Student: The target is a PemK/MazF family toxin from a type II toxin-antitoxin system of Gryllotalpicola, possibly just one domain of it.

Target sequence: MGVLAVGEIVAVDFPFTDGSRLKRRPAMVVASMTRGDAVVSYITSQPQPGSVLLPSRFVSTTGGGLPLDSFIRPEKLYTVGPSAVVRRLGEADRRVVHEVLARLRELFTPR

The starting binder, an 85-residue miniprotein: DFDEVEEQFEVLGWQISDQYGGDNDELYEEYGKRLFKEFKAAKKTLKAQRKLIKKLKKEARKQGNKGFLAFLEAVDRWLERQAAQ

Backbone model:
């Protein structure tokens, strides 16, 4: 897998809480790191307060896209290695990416 | 594109599983794979795809397969959205 770019939507294998199985979910790359690691924000298909709306049409479809309108949880962050990234699903519209990054800046800024 | 359609059904399976609590990803992935095989055999028009979904829903109801029926209902809603665009 080549280097992941900020704003890419990827399929990631996340561990279940009991550690026995993996669940495959979309996530947005919010940072690229050395040796192919990336920081991703979790994406759910269930609406949640404080999430960032990601309409299906705002994701490119070259890797399958996101068929359902989805919701990015910017604060639900994971660092994932190359083996956990299944494939690229598409790229998100820049305005959505900018909103997610703004939410992360705010999260990490002390008041 | 044919490869793009296959990938879309896989992702759709994951997303539908998430909507129903995410406890049965393997089952919903298998439903997606089964549906892809049916779509591979059918014409690649939206009309043919919607007709195929209606046929499969009838079969699922007759068999009492509530899980597969719920999956197909989500696919049907997704296809309706595609037709409206």
């Amino acid at each position: 897998m080549g280097v992941l770019a900020v704003g890419e939507i990827v399929a990631v294998d996340f561990p279940f809480t009991d550690g026995s199985r993996l669940k495959r979910r979309p996530a947005m790359v919010v940072a690229s790191m050395t040796r192919g690691d990336a920081v991703v924000s979790y994406i759910t298909s269930q609406p949640q307060p404080g999430s960032v709306l990601l309409p299906s049409r705002f994701v490119s479809t070259t890797g399958g896209g996101l068929p359902l309108d989805s919701f990015i949880r910017p604060e639900k962050l994971y660092t994932v290695g190359p083996s956990a990234v299944v494939r690229r699903l598409g790229e998100a519209d820049r305005r959505v990416v900018h909103e997610v990054l703004a939410r992360l800046r705010e999260l990490f800024t002390p008041r | 594109d044919f490869d793009e359609v296959e990938e879309q059904f896989e992702v759709l399976g994951w997303q539908i599983s998430d909507q129903y609590g995410g406890d049965n990803d393997e089952l919903y992935e298998e439903y997606g794979k089964r549906l892809f095989k049916e779509f591979k055999a059918a014409k690649k028009t939206l009309k043919a795809q919607r007709k195929l979904i209606k046929k499969l829903k009838k079969e699922a109801r007759k068999q009492g397969n509530k899980g597969f029926l719920a999956f197909l209902e989500a696919v049907d809603r997704w296809l309706e959205r595609q037709a409206a665009q």

Where do they meet?

Tutor: Mainly along the binder's first helix. The target site includes strands bearing Arg24, Arg25 and Arg87, and loops bearing Ser45, Pro67 and Leu68. The structures are computed, so every effect on binding is a prediction, not a measurement. Each variant adds binder swaps to the best design so far, the template, and is compared with it.

Student: What does p.Glu7Arg + p.Leu12Ile do? Glu7 rests on target Gly63 and Arg87, and Leu12 on target Pro67 and Leu68.

Tutor: The modelled interaction gets stronger, making this the template. Arg7 only grazes Arg87, Ile12 keeps both partners, and binder Gln15 gains packing on target Leu66. The branched isoleucine may seat the helix better, but neither swap is isolated.

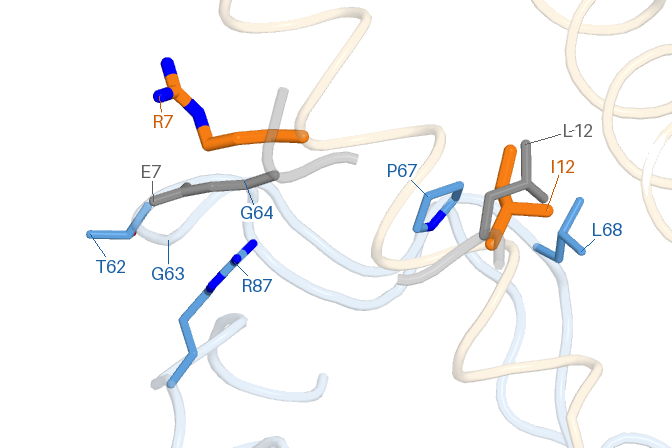
p.Glu7Arg + p.Leu12Ile near target Arg87, Pro67 and Leu68, with old side chains gray, new ones orange and target residues blue. These views use one predicted model apiece and draw its polar contacts as dashes; the text goes by what most predictions agree on, which may be fewer bonds.

Student: And p.Ser17Gly + p.Lys33Arg + p.Ala74Lys? Ser17 hydrogen-bonds to target Arg25, Lys33 has no lasting contact, and Ala74 brushes target Leu68.

Tutor: A large predicted loss. Gly17 gives up the hydrogen bond, Lys74 finds no partner, and Arg33 approaches target Arg21. Charge repulsion and a glycine-loosened helix could both contribute.

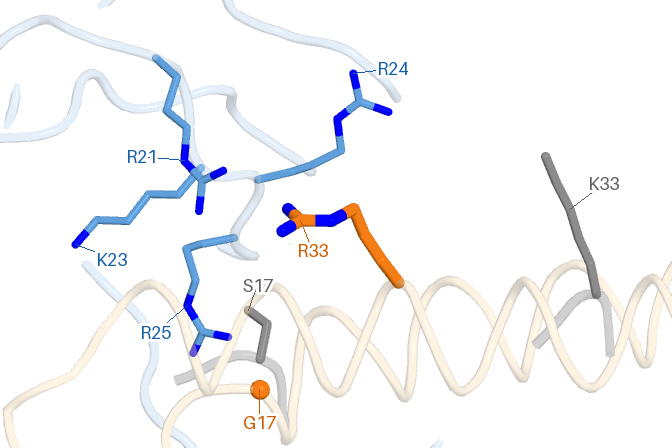
p.Ser17Gly + p.Lys33Arg near target Arg21 and Arg25.

Student: How about p.Ile12Ser + p.Gly22Asn? Ile12 lies on target Pro67 and Leu68, while Gly22, in a loop, skims target Phe16 and Lys23.

Tutor: It ranks far worse, with no reliable placement on the target. Serine is probably too small and polar for that hydrophobic patch, though the loop may also need glycine's flexibility.

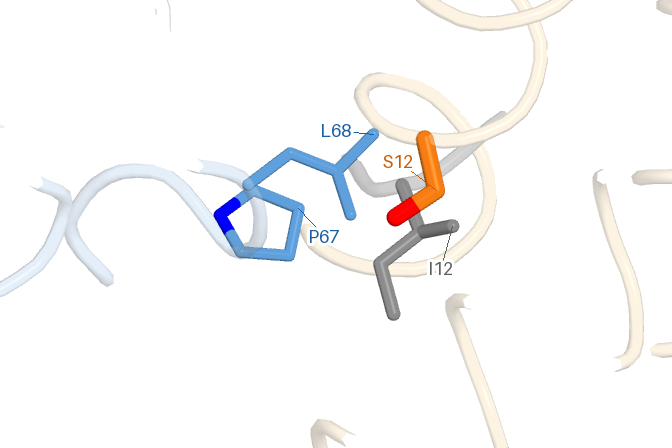
p.Ile12Ser beside target Pro67 and Leu68.

Student: In p.Tyr20Met + p.Ala74Gly, Tyr20 has no steady partner and Ala74 hardly reaches target Leu68. What happens?

Tutor: The pair is predicted to boost binding, and both swaps enter the template. Met20 remains unengaged and Gly74 marginal, so the contacts don't explain the gain.

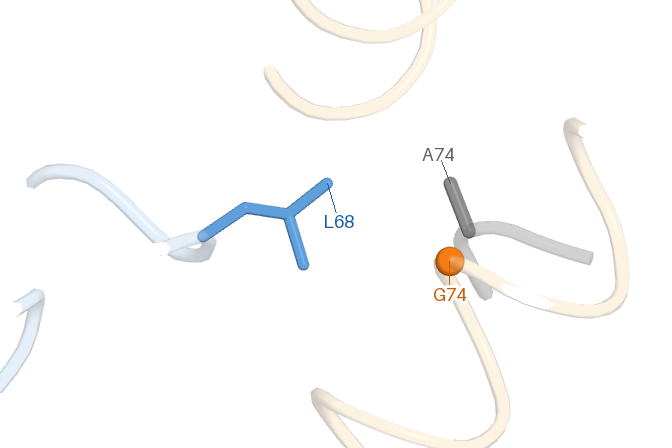
p.Ala74Gly near target Leu68.

Student: Take p.Glu10Tyr + p.Val11Pro + p.Ile12Val. Glu10 forms a salt bridge with target Arg87, Val11 sits against target Leu66 and Pro67, and Ile12 against Pro67 and Leu68.

Tutor: This is predicted to be very damaging, and the binding position becomes uncertain. Tyrosine removes the charge pairing and proline tends to break helices; either might suffice.

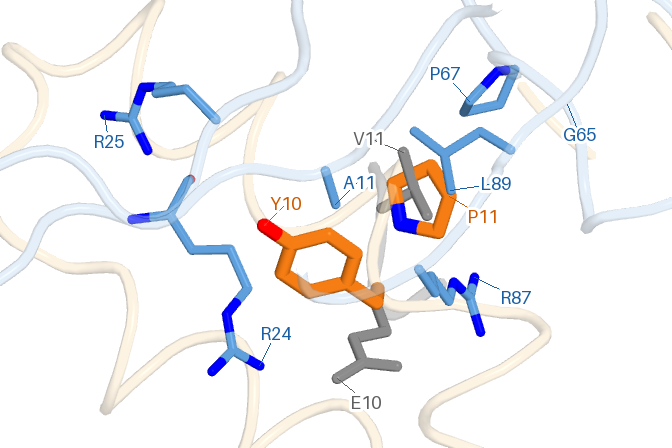
p.Glu10Tyr + p.Val11Pro near target Pro67, Arg87 and Leu89.

Student: What of p.Ile12Phe + p.Gln19Ala + p.Arg77Lys? Ile12 covers target Pro67 and Leu68, Gln19 grazes target Ser45 and Gln46, and Arg77 brushes Leu68.

Tutor: The modelled interaction gets much weaker. Phe12 keeps the same partners, Ala19 stays peripheral and Lys77 loses touch. Despite new hydrogen bonds elsewhere, binder Gln8 leaves target Pro67 and binder Asp25 leaves the target Arg24 backbone. Perhaps the bulky ring shifts the helix.

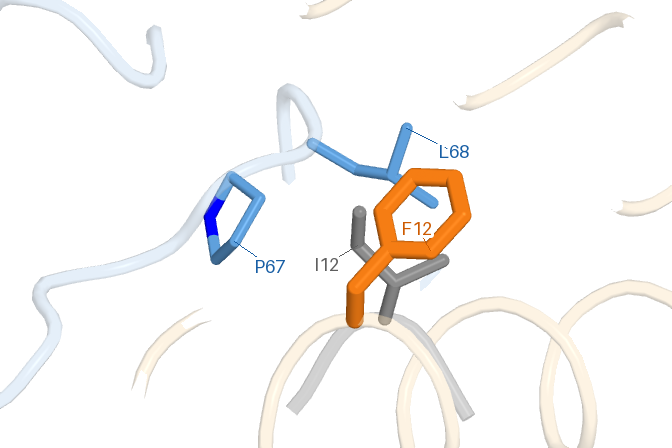
p.Ile12Phe against target Pro67 and Leu68.

Student: Consider p.Val11Ile + p.Asp18Val. Val11 contacts target Leu66 and Pro67. Asp18 packs against target Arg25 and Ser45, with a salt bridge to the first and a hydrogen bond to the second's backbone.

Tutor: The predicted loss is large. Ile11 trades Leu66 for target Gly64, and Val18 retains only packing on Arg25. Losing the carboxylate is a likely cause, since valine can form neither polar link.

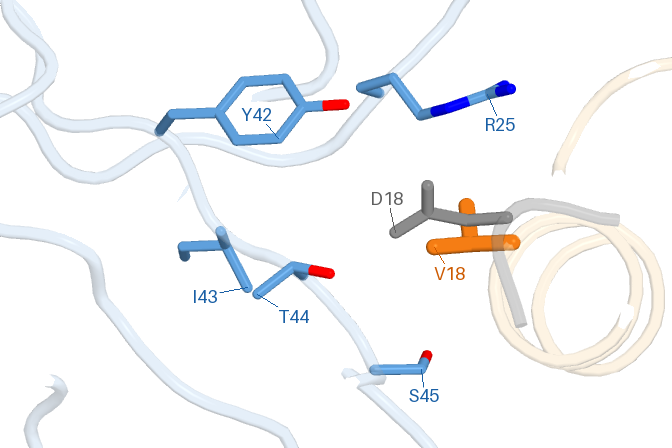
p.Asp18Val among target Arg25, Thr44 and Ser45.

Student: And p.Ser17Glu + p.Gln19Leu? In this template, Ser17 just reaches target Arg25, and Gln19 just reaches target Ser45 and Gln46.

Tutor: It ranks far worse. Glu17 gains a salt bridge to Arg25 and Leu19 nestles against Ser45 and Gln46, but binder Gln15 loses its links to target Ser45, Leu66 and Leu68, bonding to Ser70 instead. The new contacts may displace more valuable ones.

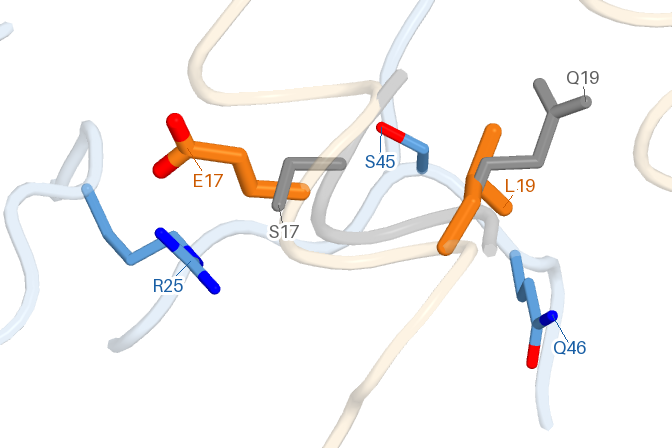
p.Ser17Glu + p.Gln19Leu beside target Arg25, Ser45 and Gln46.

Student: What about restoring starting residues with p.Arg7Glu + p.Ile12Leu + p.Gly74Ala? Arg7 skims target Arg87, Ile12 meets target Pro67 and Leu68, and Gly74 skims Leu68.

Tutor: That is predicted to diminish binding sharply. Glu7 packs against Arg87 and adds a backbone-mediated hydrogen bond, while the other two keep their contacts, leaving the drop unexplained. It does suggest that Met20, the only change remaining, cannot sustain the earlier gains alone.

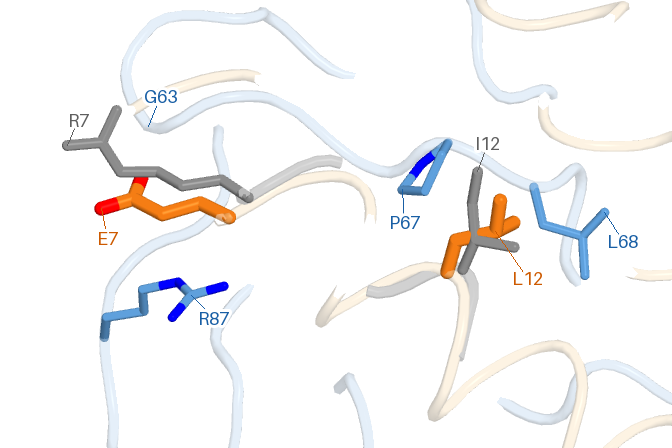
p.Arg7Glu + p.Ile12Leu near target Arg87, Pro67 and Leu68.

Student: How does p.Trp14Gln + p.Asp18Gln + p.Trp78Val fare? Trp14 lies against target Ala11 and Arg24, Asp18 holds target Arg25 and Ser45, and Trp78 grazes target Pro67 and Leu68.

Tutor: Far worse in the ranking, with no dependable binding position. Two broad rings and a negative charge disappear together, plausibly costing both packing and the Arg25 salt bridge.

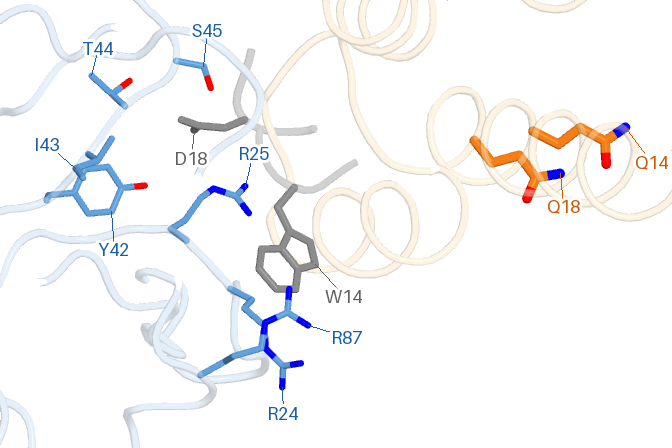
p.Trp14Gln + p.Asp18Gln overlaid on the template's pose, near target Arg24, Arg25 and Ser45.

Student: Then p.Arg7His + p.Arg81Tyr? Arg7 brushes target Arg87. Arg81 hydrogen-bonds to the target Pro67 backbone and forms a salt bridge with target Asp69.

Tutor: It is predicted to be tolerated, ranking about level, so the template stays. His7 meets target Gly64 and hydrogen-bonds to Arg87. Tyr81 rests on target Ser56 and Pro67 and hydrogen-bonds to Asp69. These contacts may offset those lost.

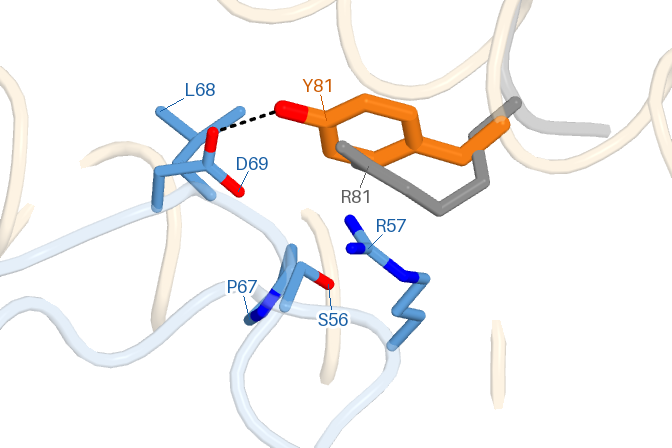
p.Arg81Tyr near target Ser56, Pro67 and Asp69.

Student: What follows from p.Gln15Phe + p.Trp78Val? Gln15 packs against target Leu66 and Leu68 and makes backbone-mediated hydrogen bonds with target Ser45 and Leu68. Trp78 lightly touches target Pro67 and Leu68.

Tutor: A steep predicted loss, without a trustworthy pose. Phenylalanine is bulky and lacks glutamine's hydrogen-bonding amide. However, Val78 appears in both variants that remove Trp78, so it may share responsibility.

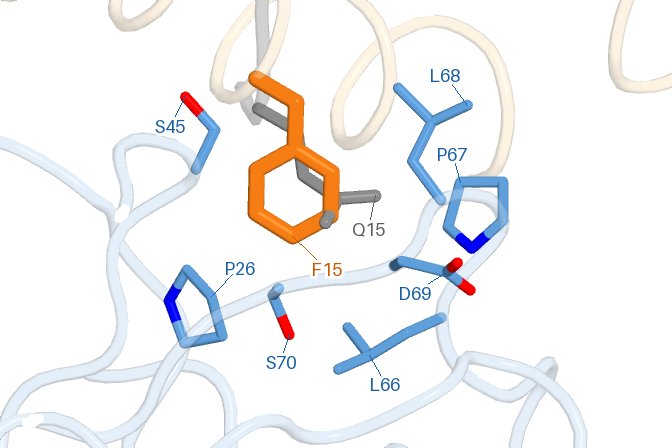
p.Gln15Phe among target Ser45, Leu66 and Leu68.

Student: And p.Gln8Asn + p.Ile16Met? Gln8 leans on target Gly64 and Pro67, and Ile16 on target Leu68.

Tutor: Predicted binding is essentially unchanged, and the template stands. Asn8 keeps Pro67 but not Gly64, and Met16 still meets Leu68. Similar chemistry seems sufficient here.

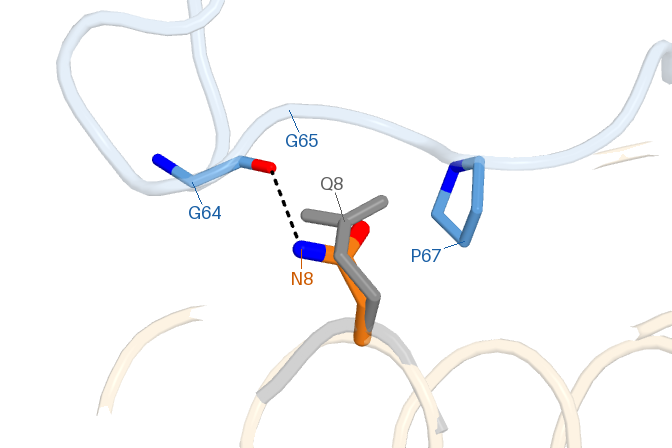
p.Gln8Asn beside target Gly64 and Pro67.

Student: What about p.Gln15Val + p.Arg81Leu? Gln15 links target Ser45, Leu66 and Leu68, while Arg81 engages target Pro67 and Asp69.

Tutor: The modelled interaction gets far weaker. Both new residues make only glancing contact, binder Ile16 loses Leu68, and binder Asp18 loses Ser45. These shorter, nonpolar side chains probably lack both the reach and the hydrogen-bonding groups needed.

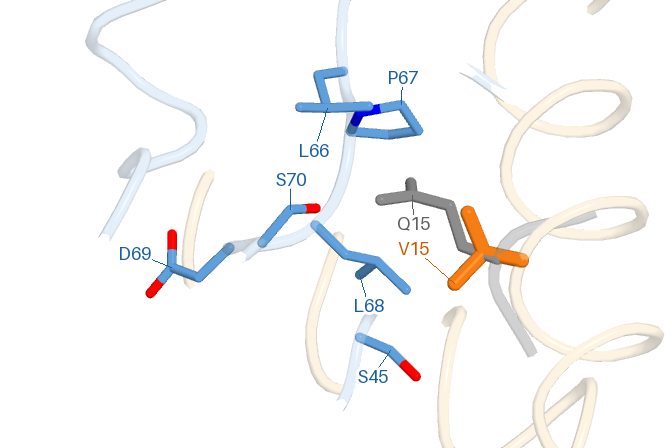
p.Gln15Val near target Ser45, Leu66 and Leu68.

Student: Take p.Arg7Glu + p.Gln15Asn + p.Asp18Trp. Arg7 grazes target Arg87, Gln15 spans target Ser45, Leu66 and Leu68, and Asp18 grips target Arg25 and Ser45.

Tutor: It is predicted to be severely damaging, and no convincing pose emerges. Asparagine may fall short of the Leu68 backbone, while tryptophan puts neutral bulk where a small acid fits.

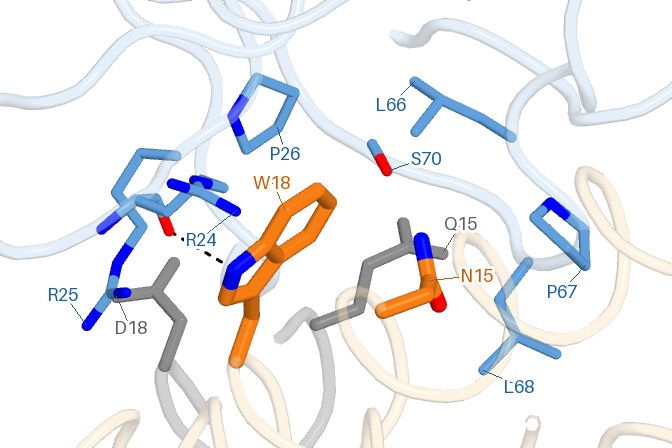
p.Gln15Asn + p.Asp18Trp near target Arg25, Leu66 and Leu68.

Student: And p.Glu10Arg + p.Val11Glu + p.Glu26Val? Glu10 pairs with target Arg87, Val11 rests on target Leu66 and Pro67, and Glu26 currently has no stable partner.

Tutor: This ranks much worse, and its placement is unresolved. Arg10 would face a like charge, and Glu11 would press a charge against hydrophobic residues.

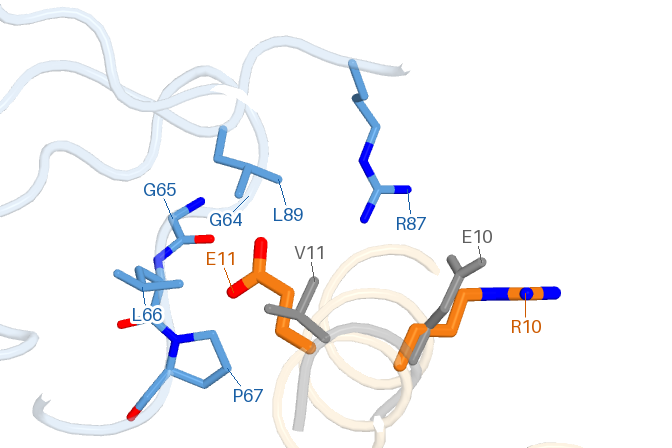
p.Glu10Arg + p.Val11Glu overlaid on the template's pose, near target Leu66, Pro67 and Arg87.

Student: What does p.Gln19Asn + p.Asp23Glu do? Gln19 skims target Ser45 and Gln46, and Asp23 skims target Phe16 and Arg21.

Tutor: Predicted binding diminishes greatly. Asn19 hydrogen-bonds to Ser45 and Gln46, while Glu23 makes no lasting contact. Binder Val11 and Trp14 gain contacts, but binder Gln15 and Asp18 each lose one with Ser45, and Ile16 leaves target Leu68. The helix may have shifted unfavorably.

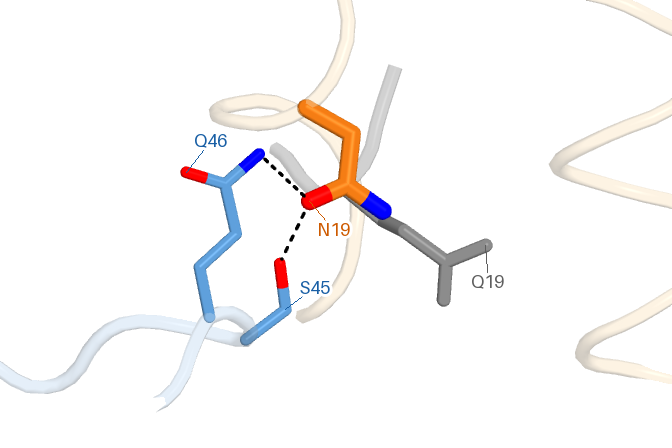
p.Gln19Asn beside target Ser45 and Gln46.

Student: How about p.Gln8Asn + p.Trp14Glu? Gln8 contacts target Gly64 and Pro67, and Trp14 covers target Ala11 and Arg24.

Tutor: A major predicted loss. Asn8 keeps Pro67. Glu14 keeps Arg24, gains a salt bridge to target Arg87 and a backbone-mediated bond with target Arg25, but loses Ala11. Since Asn8 is tolerated alongside Met16, the missing tryptophan ring is the likelier cause.

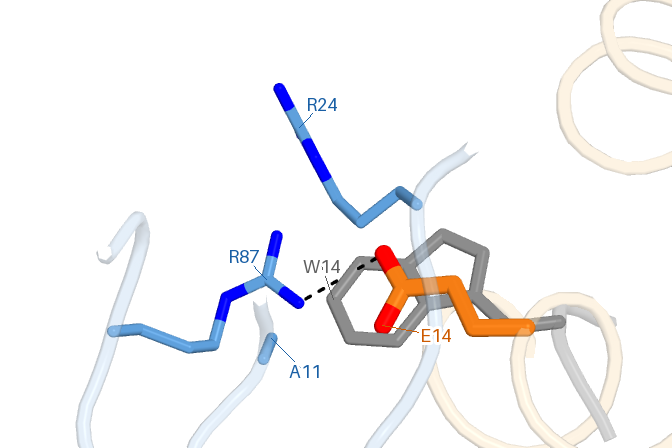
p.Trp14Glu near target Ala11, Arg24 and Arg87.

Student: And p.Phe2Leu + p.Leu27Glu + p.Gly32Ala? None of those residues steadily touches the target.

Tutor: The combination is predicted to be advantageous and becomes the template. The replacements make no steady contact either, so the interface offers no explanation. Ala32 might stabilize the second helix, since alanine favors helices more than glycine does.

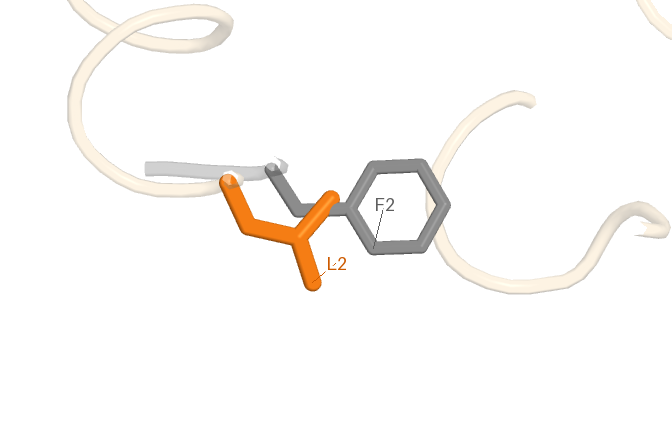
p.Phe2Leu, with no target residue close enough to draw.

Student: Which design comes out on top?

Tutor: That last one. It ranks far better than the start, has a confidently predicted interface, and carries p.Phe2Leu + p.Glu7Arg + p.Leu12Ile + p.Tyr20Met + p.Leu27Glu + p.Gly32Ala + p.Ala74Gly.

Final sequence: DLDEVERQFEVIGWQISDQMGGDNDEEYEEYAKRLFKEFKAAKKTLKAQRKLIKKLKKEARKQGNKGFLAFLEGVDRWLERQAAQ

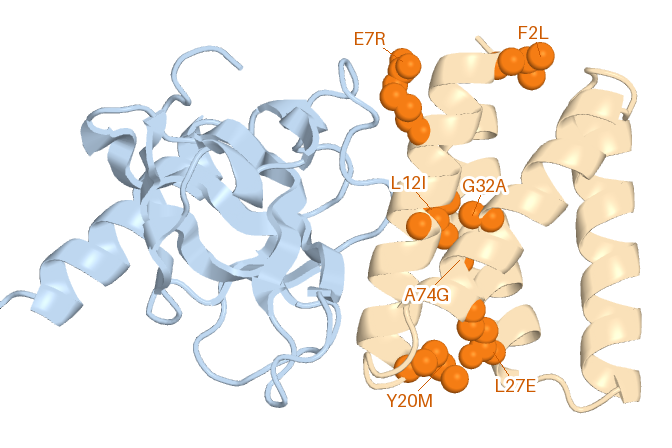
The final complex, with the target pale blue, the binder pale orange and side chains that differ from the start as orange spheres.

Student: So what does this target want from a binder?

Tutor: Because the swaps come in groups, single-position preferences are inferences. The predictions favor a helix with Val11, Ile12 and a hydrophobic residue at 16 against target Leu66, Pro67 and Leu68, plus Trp14 over target Ala11 and Arg24. They favor Gln15 reaching the target Leu68 backbone, and acids facing target arginines: Glu10 at Arg87, and Asp18 and Asp25 at Arg25. Asp18 also hydrogen-bonds to target Thr44, Ser45 and Gln46.

From the fourth helix, Trp78 adds packing on target Pro67, and position 81 seems to suit a large hydrogen-bonding side chain, arginine or tyrosine. Binder positions 7, 8 and 16 allow some variation.

The predictions disfavor proline or glycine within the first helix, polar or oversized residues on the hydrophobic patch, replacing Trp14, Gln15 or Asp18, and new contacts at 17 or 19 that come at the expense of the central ones.